Designing a minibinder for a Bacillaceae XRE-family transcriptional regulator

The target is a transcriptional regulator from Bacillaceae that contains an XRE-family HTH domain.

Target sequence, which may be one domain of the protein: MNNLGERIKRIRLSKDISTEQLAILAGVNQSTISRIESNVRSTTIETLFKICEALEVTIVDLFEDNKNLPPDLLNLIITAKKLSPQQRKKITEMIESFIN

Starting binder sequence: SIEEAEEAFHEFHDAFMKVYRKEKDPGAKRLLARAVIPILQEQAFPLLRYYEREYHRLKREPESAETEEAMRRLSEAVDALTTRLSALDALQ

Co-folded model of the target and the binder:
């Protein structure tokens, strides 16, 4: 059982890019992206890491527990992980001010 | 060391899977997975980060018999770890 392709698809959709766009960014054929997302086994580490680079995520991001997150929230979390703790605090304060 | 961390993960993973597969009660299986899988992930994620750094380091080096062998071993390690992580994910 292999859920890696589904996780790649979720992150791609969270960034609102097509399989064709991801293929261009990763430097692979669109059919390669489609096969990977359809749970075809056997992805080379080169292709895997090219996809991670194109999506601007780490390989760990593919395996973190985020199955129940809506796509926009998933993208927000991935983006926020690139910030410093102090930057994240400022973002939280901004969000809180908007809600109030 | 990285080798010790790899061995520890794979041994723990294999032990967990053995217990999980023998358990007949679906509720007990779910509780066991909920308790153990996060611990296995905490052991695996530093390994994944290490492999990703090693991949990029090797890609920057001139091609040689040594770098080709290192890349082959890295590919096997990544495949083994991601396969097991995907299997754990399927249990949740």
């Amino acid at each position: 059982m292999n859920n890696l392709g589904e996780r790649i698809k979720r992150i791609r959709l969270s960034k609102d890019i097509s399989t064709e766009q991801l293929a261009i960014l990763a430097g692979v054929n669109q059919s390669t992206i489609s096969r990977i997302e359809s749970n075809v086994r056997s992805t080379t580490i080169e292709t895997l890491f090219k996809i991670c680079e194109a999506l601007e995520v780490t390989i760990v991001d593919l395996f973190e527990d985020n199955k129940n997150l809506p796509p926009d929230l998933l993208n927000l979390i991935i983006t926020a992980k690139k910030l410093s703790p102090q930057q994240r605090k400022k973002i939280t304060e901004m969000i809180e001010s908007f809600i109030n | 060391s990285i080798e010790e961390a790899e061995e520890a993960f794979h041994e723990f993973h294999d032990a967990f899977m053995k217990v999980y597969r023998k358990e007949k009660d679906p509720g007990a299986k779910r509780l066991l997975a909920r308790a153990v899988i996060p611990i296995l992930q905490e052991q695996a994620f530093p390994l994944l980060r290490y492999y990703e750094r090693e991949y990029h380091r090797l890609k920057r080096e001139p091609e040689s018999a040594e770098t080709e062998e290192a890349m082959r071993r890295l590919s096997e390690a990544v495949d083994a770890l991601t396969t097991r992580l995907s299997a754990l994910d399927a249990l949740q």

All structures and binding effects described here are predicted by computation, and none has been measured in a laboratory.

1. Q: In the starting design, the first baseline, binder F45 rests against target V60, F63 and E64, binder L48 against target I59, V60 and F63, and binder A90 against target M1. What does F45M+L48A+A90V do? A: The variant is expected to be a much weaker binder and is dropped. No reliable bound arrangement emerges. Losing an aromatic ring and most of a leucine probably leaves the target's hydrophobic patch poorly covered, though the substitutions cannot be judged separately.

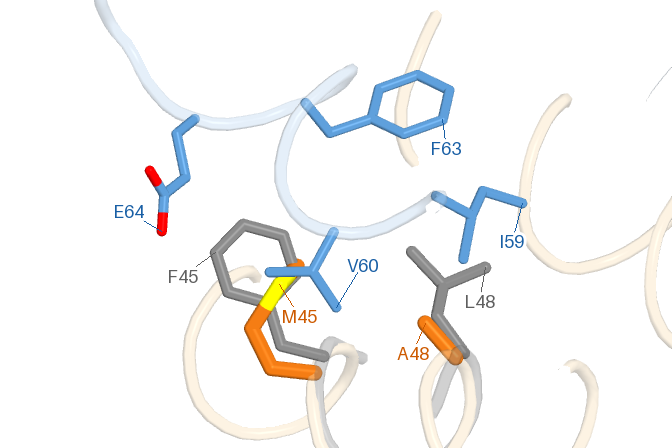
F45M+L48A beside target I59, V60, F63 and E64, with old side chains gray, new ones orange and target residues blue. Here and below, any dashes link polar atoms that lie close in one sampled model; only those that persist from model to model count as bonds in the text.

2. Q: Binder Y20 has no lasting target contact, Q41 grazes target F63, and D89 hydrogen-bonds to target N3 and K67 and forms salt bridges with target R7 and K67. How does Y20H+Q41K+D89E compare? A: It is expected to bind about as well as the baseline, which stays. Binder K41 gains a hydrogen bond to the backbone of target F63, E89 keeps only the bridge to target R7, and H20 remains off the interface. The gain and the losses may cancel.

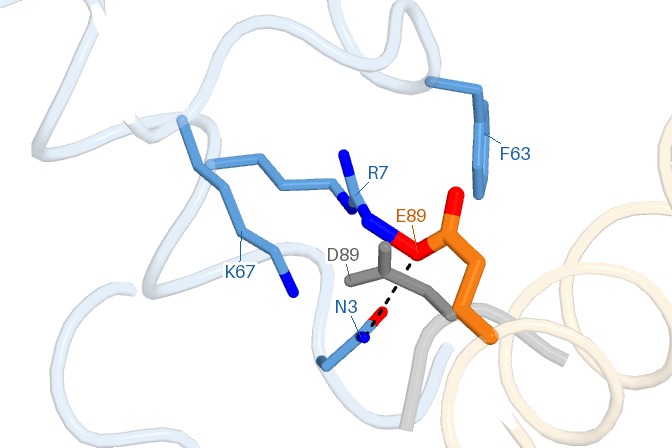
D89E with target N3, R7, F63 and K67.

3. Q: Binder Y55 lies against target I45, E46 and F49, L85 meets target F63, and S86 touches and hydrogen-bonds to target N2. What follows from Y55W+L85F+S86M? A: This design is expected to be a stronger binder and becomes the baseline. Binder W55 keeps the tyrosine's partners and adds target E53, F85 stays on target F63, and M86 reaches target N3, R7 and F63. Binder R49 replaces L48 against target V60, while binder K59 and D89 lose polar links to target E46 and N3, respectively. The larger side chains plausibly bury enough extra surface to outweigh those losses.

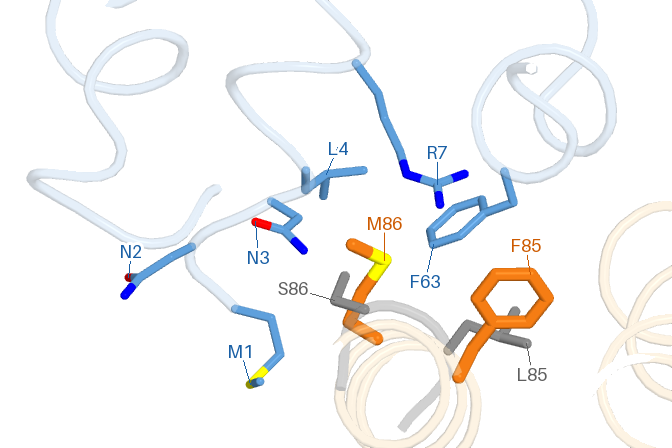
S86M+L85F with target N2, N3, R7 and F63.

4. Q: Binder E52 fits against target F49, T58 and I59 and hydrogen-bonds to the backbone of that isoleucine. Binder F45 and R49, also on helix 2, both touch target V60. What is the effect of F45M+R49A+E52H? A: A much weaker binder is expected, so the baseline stands. The variant cannot be placed on the target with confidence. Histidine may fail to reproduce the glutamate's hydrogen bond, while the other substitutions may loosen the cover over target V60.

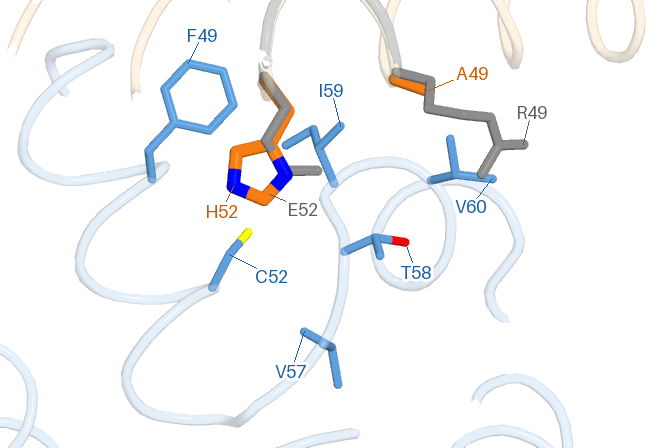
E52H+R49A laid onto the baseline pose, with target F49, T58, I59 and V60.

5. Q: Binder F45 covers target V60, F63 and E64, W55 spans target I45, E46, F49 and E53, and F85 meets target F63. How does F45L+W55Y+F85L fare? A: It is expected to be a weaker binder and is set aside. Binder L45 only brushes target V60 and E64, Y55 lacks the contact with target E53, and L85 still meets target F63. Reduced coverage at binder positions 45 and 55 is the likeliest cost.

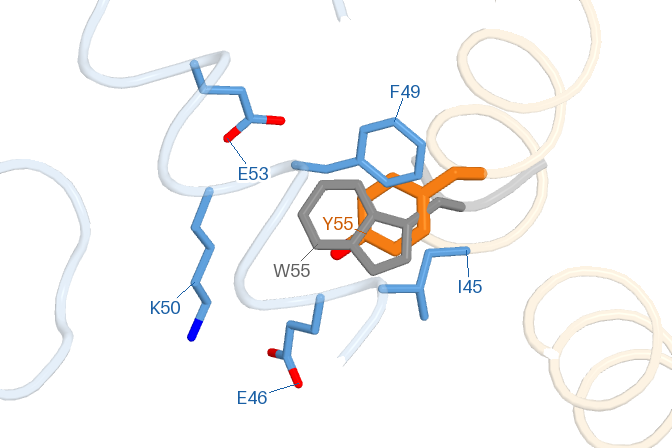
W55Y with target I45, E46, F49, K50 and E53.

6. Q: Along binder helix 3, L74 touches target I45, F85 touches target F63, and D89 pairs with the charge of target R7. What happens with L74V+F85V+D89F? A: The result is expected to be a weaker binder, leaving the baseline in place. Binder V74 has no steady partner, V85 retains target F63, and F89 trades the salt bridge for packing against target R7 and F63. Binder D79 picks up target I45, but binder F45, W55 and H56 lose touch with target E64, I45 and E53, respectively. The short valines and the lost charge pair could each contribute.

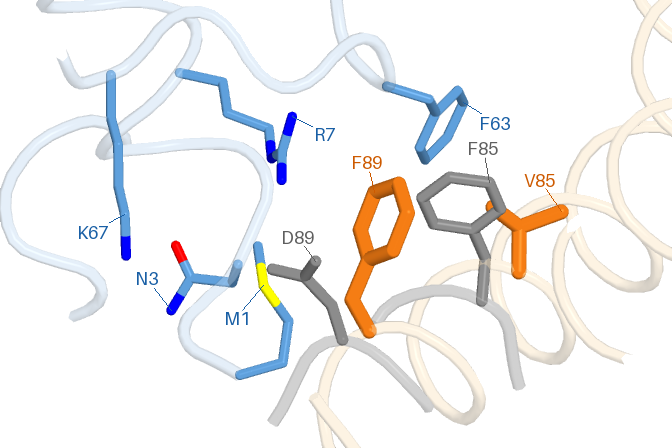
D89F+F85V with target N3, R7, F63 and K67.

7. Q: Binder R49 leans on target V60, W55 on the target helix around F49, and F85 on target F63. Where does R49L+W55F+F85A lead? A: It is expected to give a much weaker binder and is not kept. Binder L49 touches target T58 and V60, F55 loses target E53, and A85 still touches target F63. Binder M86 gains target N2 as binder F45 loses target E64. Smaller side chains at 55 and 85 presumably bury less surface, although these modest contact changes do not fully explain so large a drop.

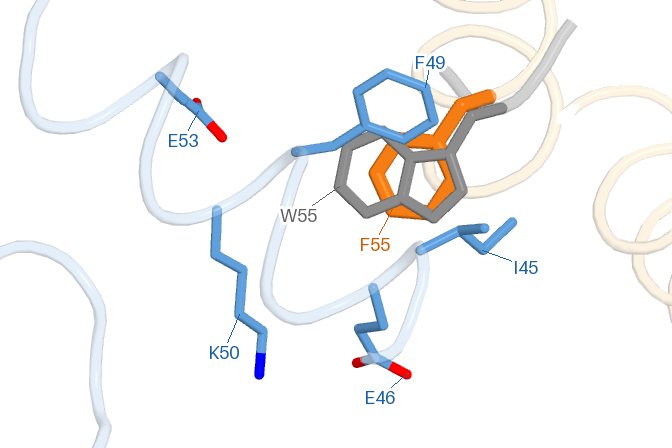
W55F with target I45, E46, F49, K50 and E53.

8. Q: Binder F45 sits over target V60, F63 and E64, Y51 skims target F49, and M86 contacts target N3, R7 and F63. What comes of F45M+Y51H+M86E? A: This variant is expected to be a far weaker binder and is discarded. Binder M45 keeps the ring's partners, H51 leaves the interface, and E86 lies by target N3 and L4, hydrogen-bonding to the latter's backbone. Binder W55 and L74 both lose target I45. Thinner hydrophobic packing may be responsible, since flexible methionine can touch the same residues as phenylalanine without fitting them as well.

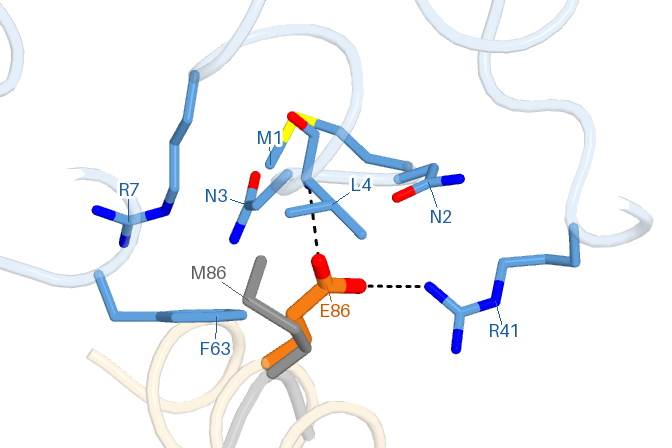
M86E with target N3, L4, R7 and F63.

9. Q: Binder W55 lies across target I45, E46, F49 and E53, while binder T82 and F85 both contact target F63. How does W55L+T82Y+F85G change things? A: A much weaker binder is expected, and the baseline holds. No dependable complex is predicted. Glycine removes a side chain and tends to destabilize helices, tyrosine may crowd position 82, and leucine offers less surface than tryptophan. Any of these could matter.

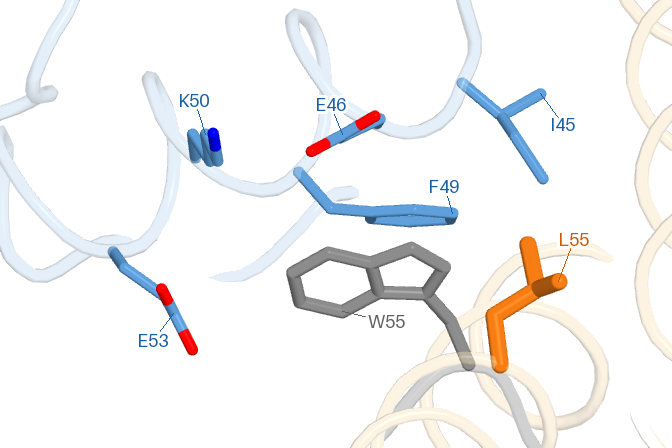
W55L laid onto the baseline pose, with target I45, E46, F49 and E53.

10. Q: Binder V19 makes no steady target contact, S75 touches target I45, and T82 touches target F63. What does V19A+S75Y+T82V bring? A: The design is expected to be a stronger binder, and all three substitutions enter the baseline. Binder Y75 spreads over target I45, E46 and F49, V82 keeps target F63, and A19 stays off the interface. Binder W55 exchanges target I45 and E46 for K50, binder D79 gains target I45, and binder R49 releases target V60. The new ring probably covers surface that serine cannot reach, while valine replaces threonine's hydroxyl with a methyl suited to a hydrophobic neighbor.

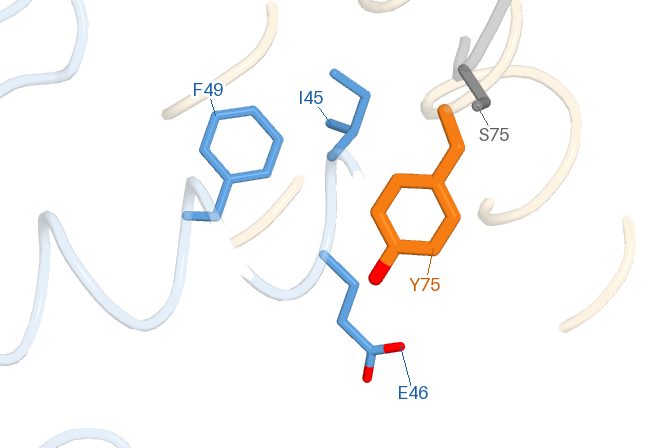
S75Y with target I45, E46 and F49.

11. Q: Binder Y20 and L31 have no lasting target contacts, and F85 rests on target F63. What is the result of Y20H+L31R+F85L? A: It is expected to be a stronger binder and is adopted as the baseline. Binder H20 and R31 remain off the interface, and L85 keeps target F63. Binder L48 and R49 regain target V60, while binder F45 loses target E64. The helices may settle differently, but the contacts do not reveal which substitution helps. F85L also appears in step 5, which suggests that its companions there carry the cost.

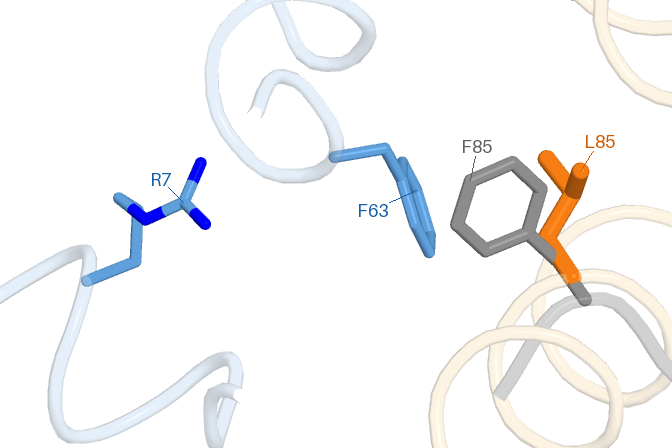
F85L with target R7 and F63.

12. Q: Binder L48 nestles against target I59, V60 and F63, E52 holds the backbone of target I59, and M86 now contacts target L4, V40, R41 and F63. How does L48W+E52L+M86S perform? A: The variant is expected to be a much weaker binder and is dropped. Its position on the target is uncertain. Tryptophan may be too bulky for position 48, leucine's side chain cannot accept the hydrogen bond, and serine has little of methionine's reach.

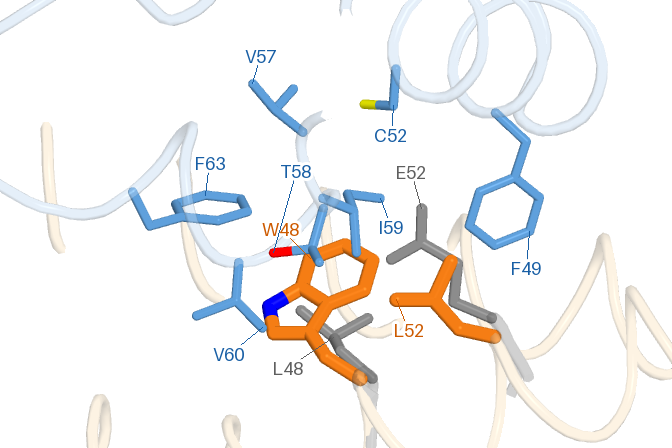
E52L+L48W laid onto the baseline pose, with target F49, T58, I59, V60 and F63.

13. Q: Binder F45 contacts target V60 and F63, R49 contacts target V60, and D89 now only grazes target M1, N2 and N3. What does F45H+R49K+D89E do? A: A weaker binder is expected, so nothing carries forward. Binder H45 and K49 both touch target V60, and E89 forms a salt bridge with target R7, but binder H45 and M86 lack contact with target F63. The smaller, more polar histidine ring probably suits this hydrophobic patch less well.

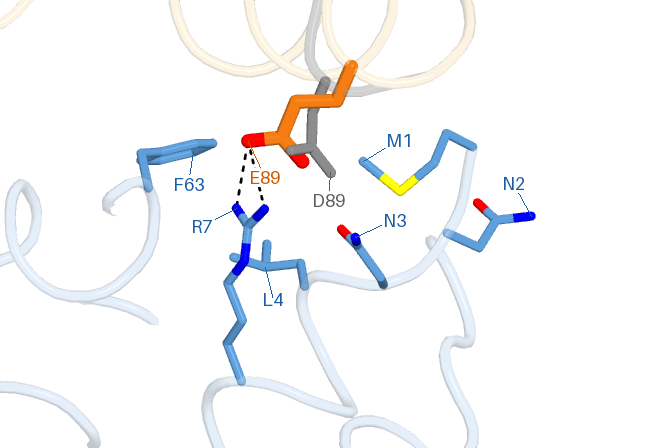
D89E with target M1, N2, N3 and R7.

14. Q: Binder F45 covers target V60 and F63, E52 sits against target F49, T58 and I59, and L74 lightly brushes target F49. What follows from F45M+E52F+L74R? A: This is expected to be a far weaker binder, and the baseline is unchanged. No convincing bound structure is found. Phenylalanine at 52 adds bulk and removes the acceptor for the target backbone's hydrogen bond, a plausible cause. However, F45M accompanies large losses in steps 1, 4 and 8 too, so the blame cannot be assigned.

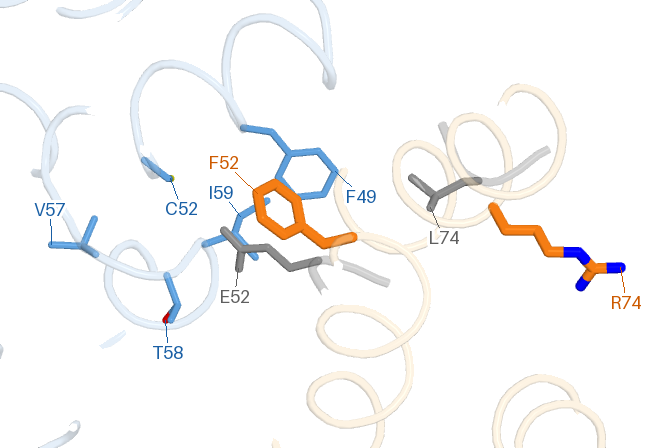
E52F+L74R laid onto the baseline pose, with target F49, C52, T58 and I59.

15. Q: Binder E52 hydrogen-bonds to the backbone of target I59, Y75 covers target I45, E46 and F49, and D89 skims the target's N-terminus. How does E52L+Y75R+D89T compare? A: It is expected to be a much weaker binder and is not retained. The complex is too uncertain for contacts to be read. Removing the glutamate's hydrogen bond and the tyrosine's ring together likely disrupts the fit around target F49, which both residues touch.

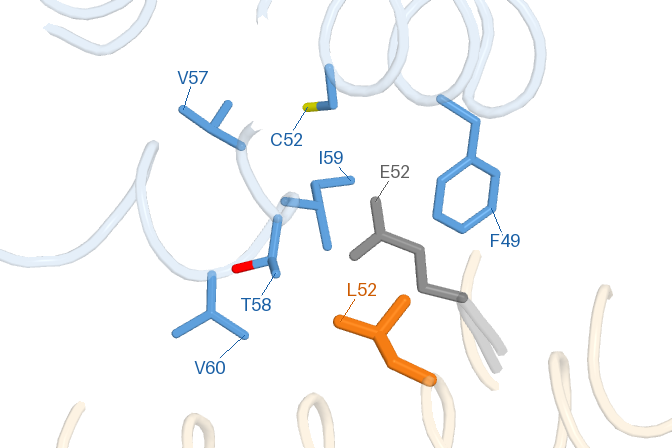
E52L with target F49, T58, I59 and V60.

16. Q: Binder W55 lies against target F49, K50 and E53, M86 against target L4, V40, R41 and F63, and D89 loosely beside target M1, N2 and N3. What happens with W55Y+M86S+D89E? A: A much weaker binder is expected, and the baseline remains. Binder Y55 loses target K50, S86 only brushes target L4 and F63, and E89 bridges to target R7. The added charge pair apparently cannot repay the packing lost at both sites.

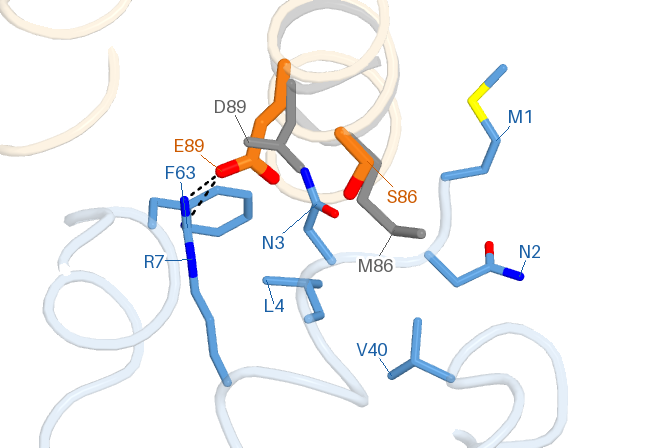
D89E+M86S with target L4, R7, V40 and F63.

17. Q: Binder Y75 contacts target I45, E46 and F49, M86 reaches target L4, V40, R41 and F63, and D89 grazes the target's N-terminus. What is the effect of Y75F+M86E+D89Q? A: The variant is expected to be a comparable binder, so the baseline stays. Binder F75 keeps the tyrosine's partners, suggesting that the ring matters more than the hydroxyl. Binder E86 retains only target L4, but Q89 now meets target F63 and may compensate.

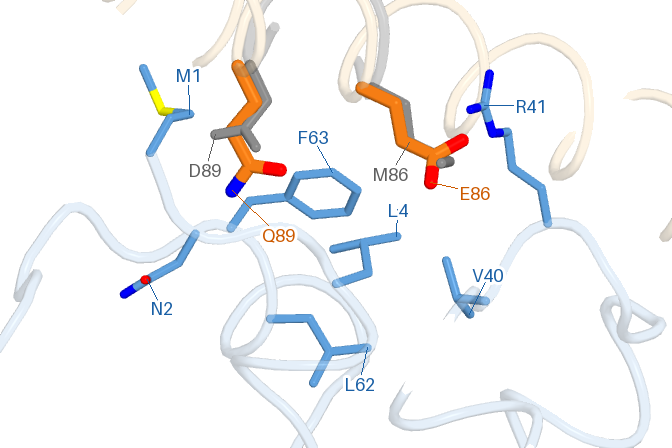
M86E+D89Q with target L4, V40, R41 and F63.

The best design overall is the baseline from step 11, which is expected to be a much stronger binder than the start and has a confidently predicted interface. It carries V19A+Y20H+L31R+Y55W+S75Y+T82V+S86M, with position 85 back to leucine.

Final binder sequence: SIEEAEEAFHEFHDAFMKAHRKEKDPGAKRRLARAVIPILQEQAFPLLRYYEREWHRLKREPESAETEEAMRRLYEAVDALVTRLMALDALQ

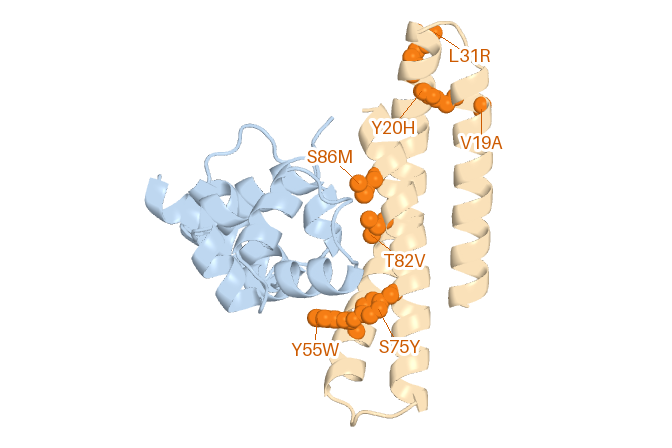
The whole final complex, with the target pale blue, the binder pale orange and side chains that differ from the start as orange spheres.

The predictions favor a binder whose helices 2 and 3 cover two largely hydrophobic areas of the target, though every preference is inferred from substitutions made in groups. Around target I59, V60 and F63, they favor binder F45 and L48, a compact nonpolar valine at 82, and leucine or phenylalanine at 85. Methionine at 86 extends this cover toward target L4, V40 and R41, although glutamate is tolerated in one combination. Around target I45 and F49, they favor tryptophan at binder position 55 and an aromatic ring at 75, supported by binder V78. Between these areas, binder E52 supplies a hydrogen bond to the backbone of target I59, and at the edge binder K59 pairs with target E53.

The predictions disfavor combinations that replace binder F45, L48 or E52, shrink W55, cut position 85 to valine or smaller, or return 86 to serine. Binder position 89 is more permissive, but a salt bridge from there to target R7 does not appear to make up for lost hydrophobic packing.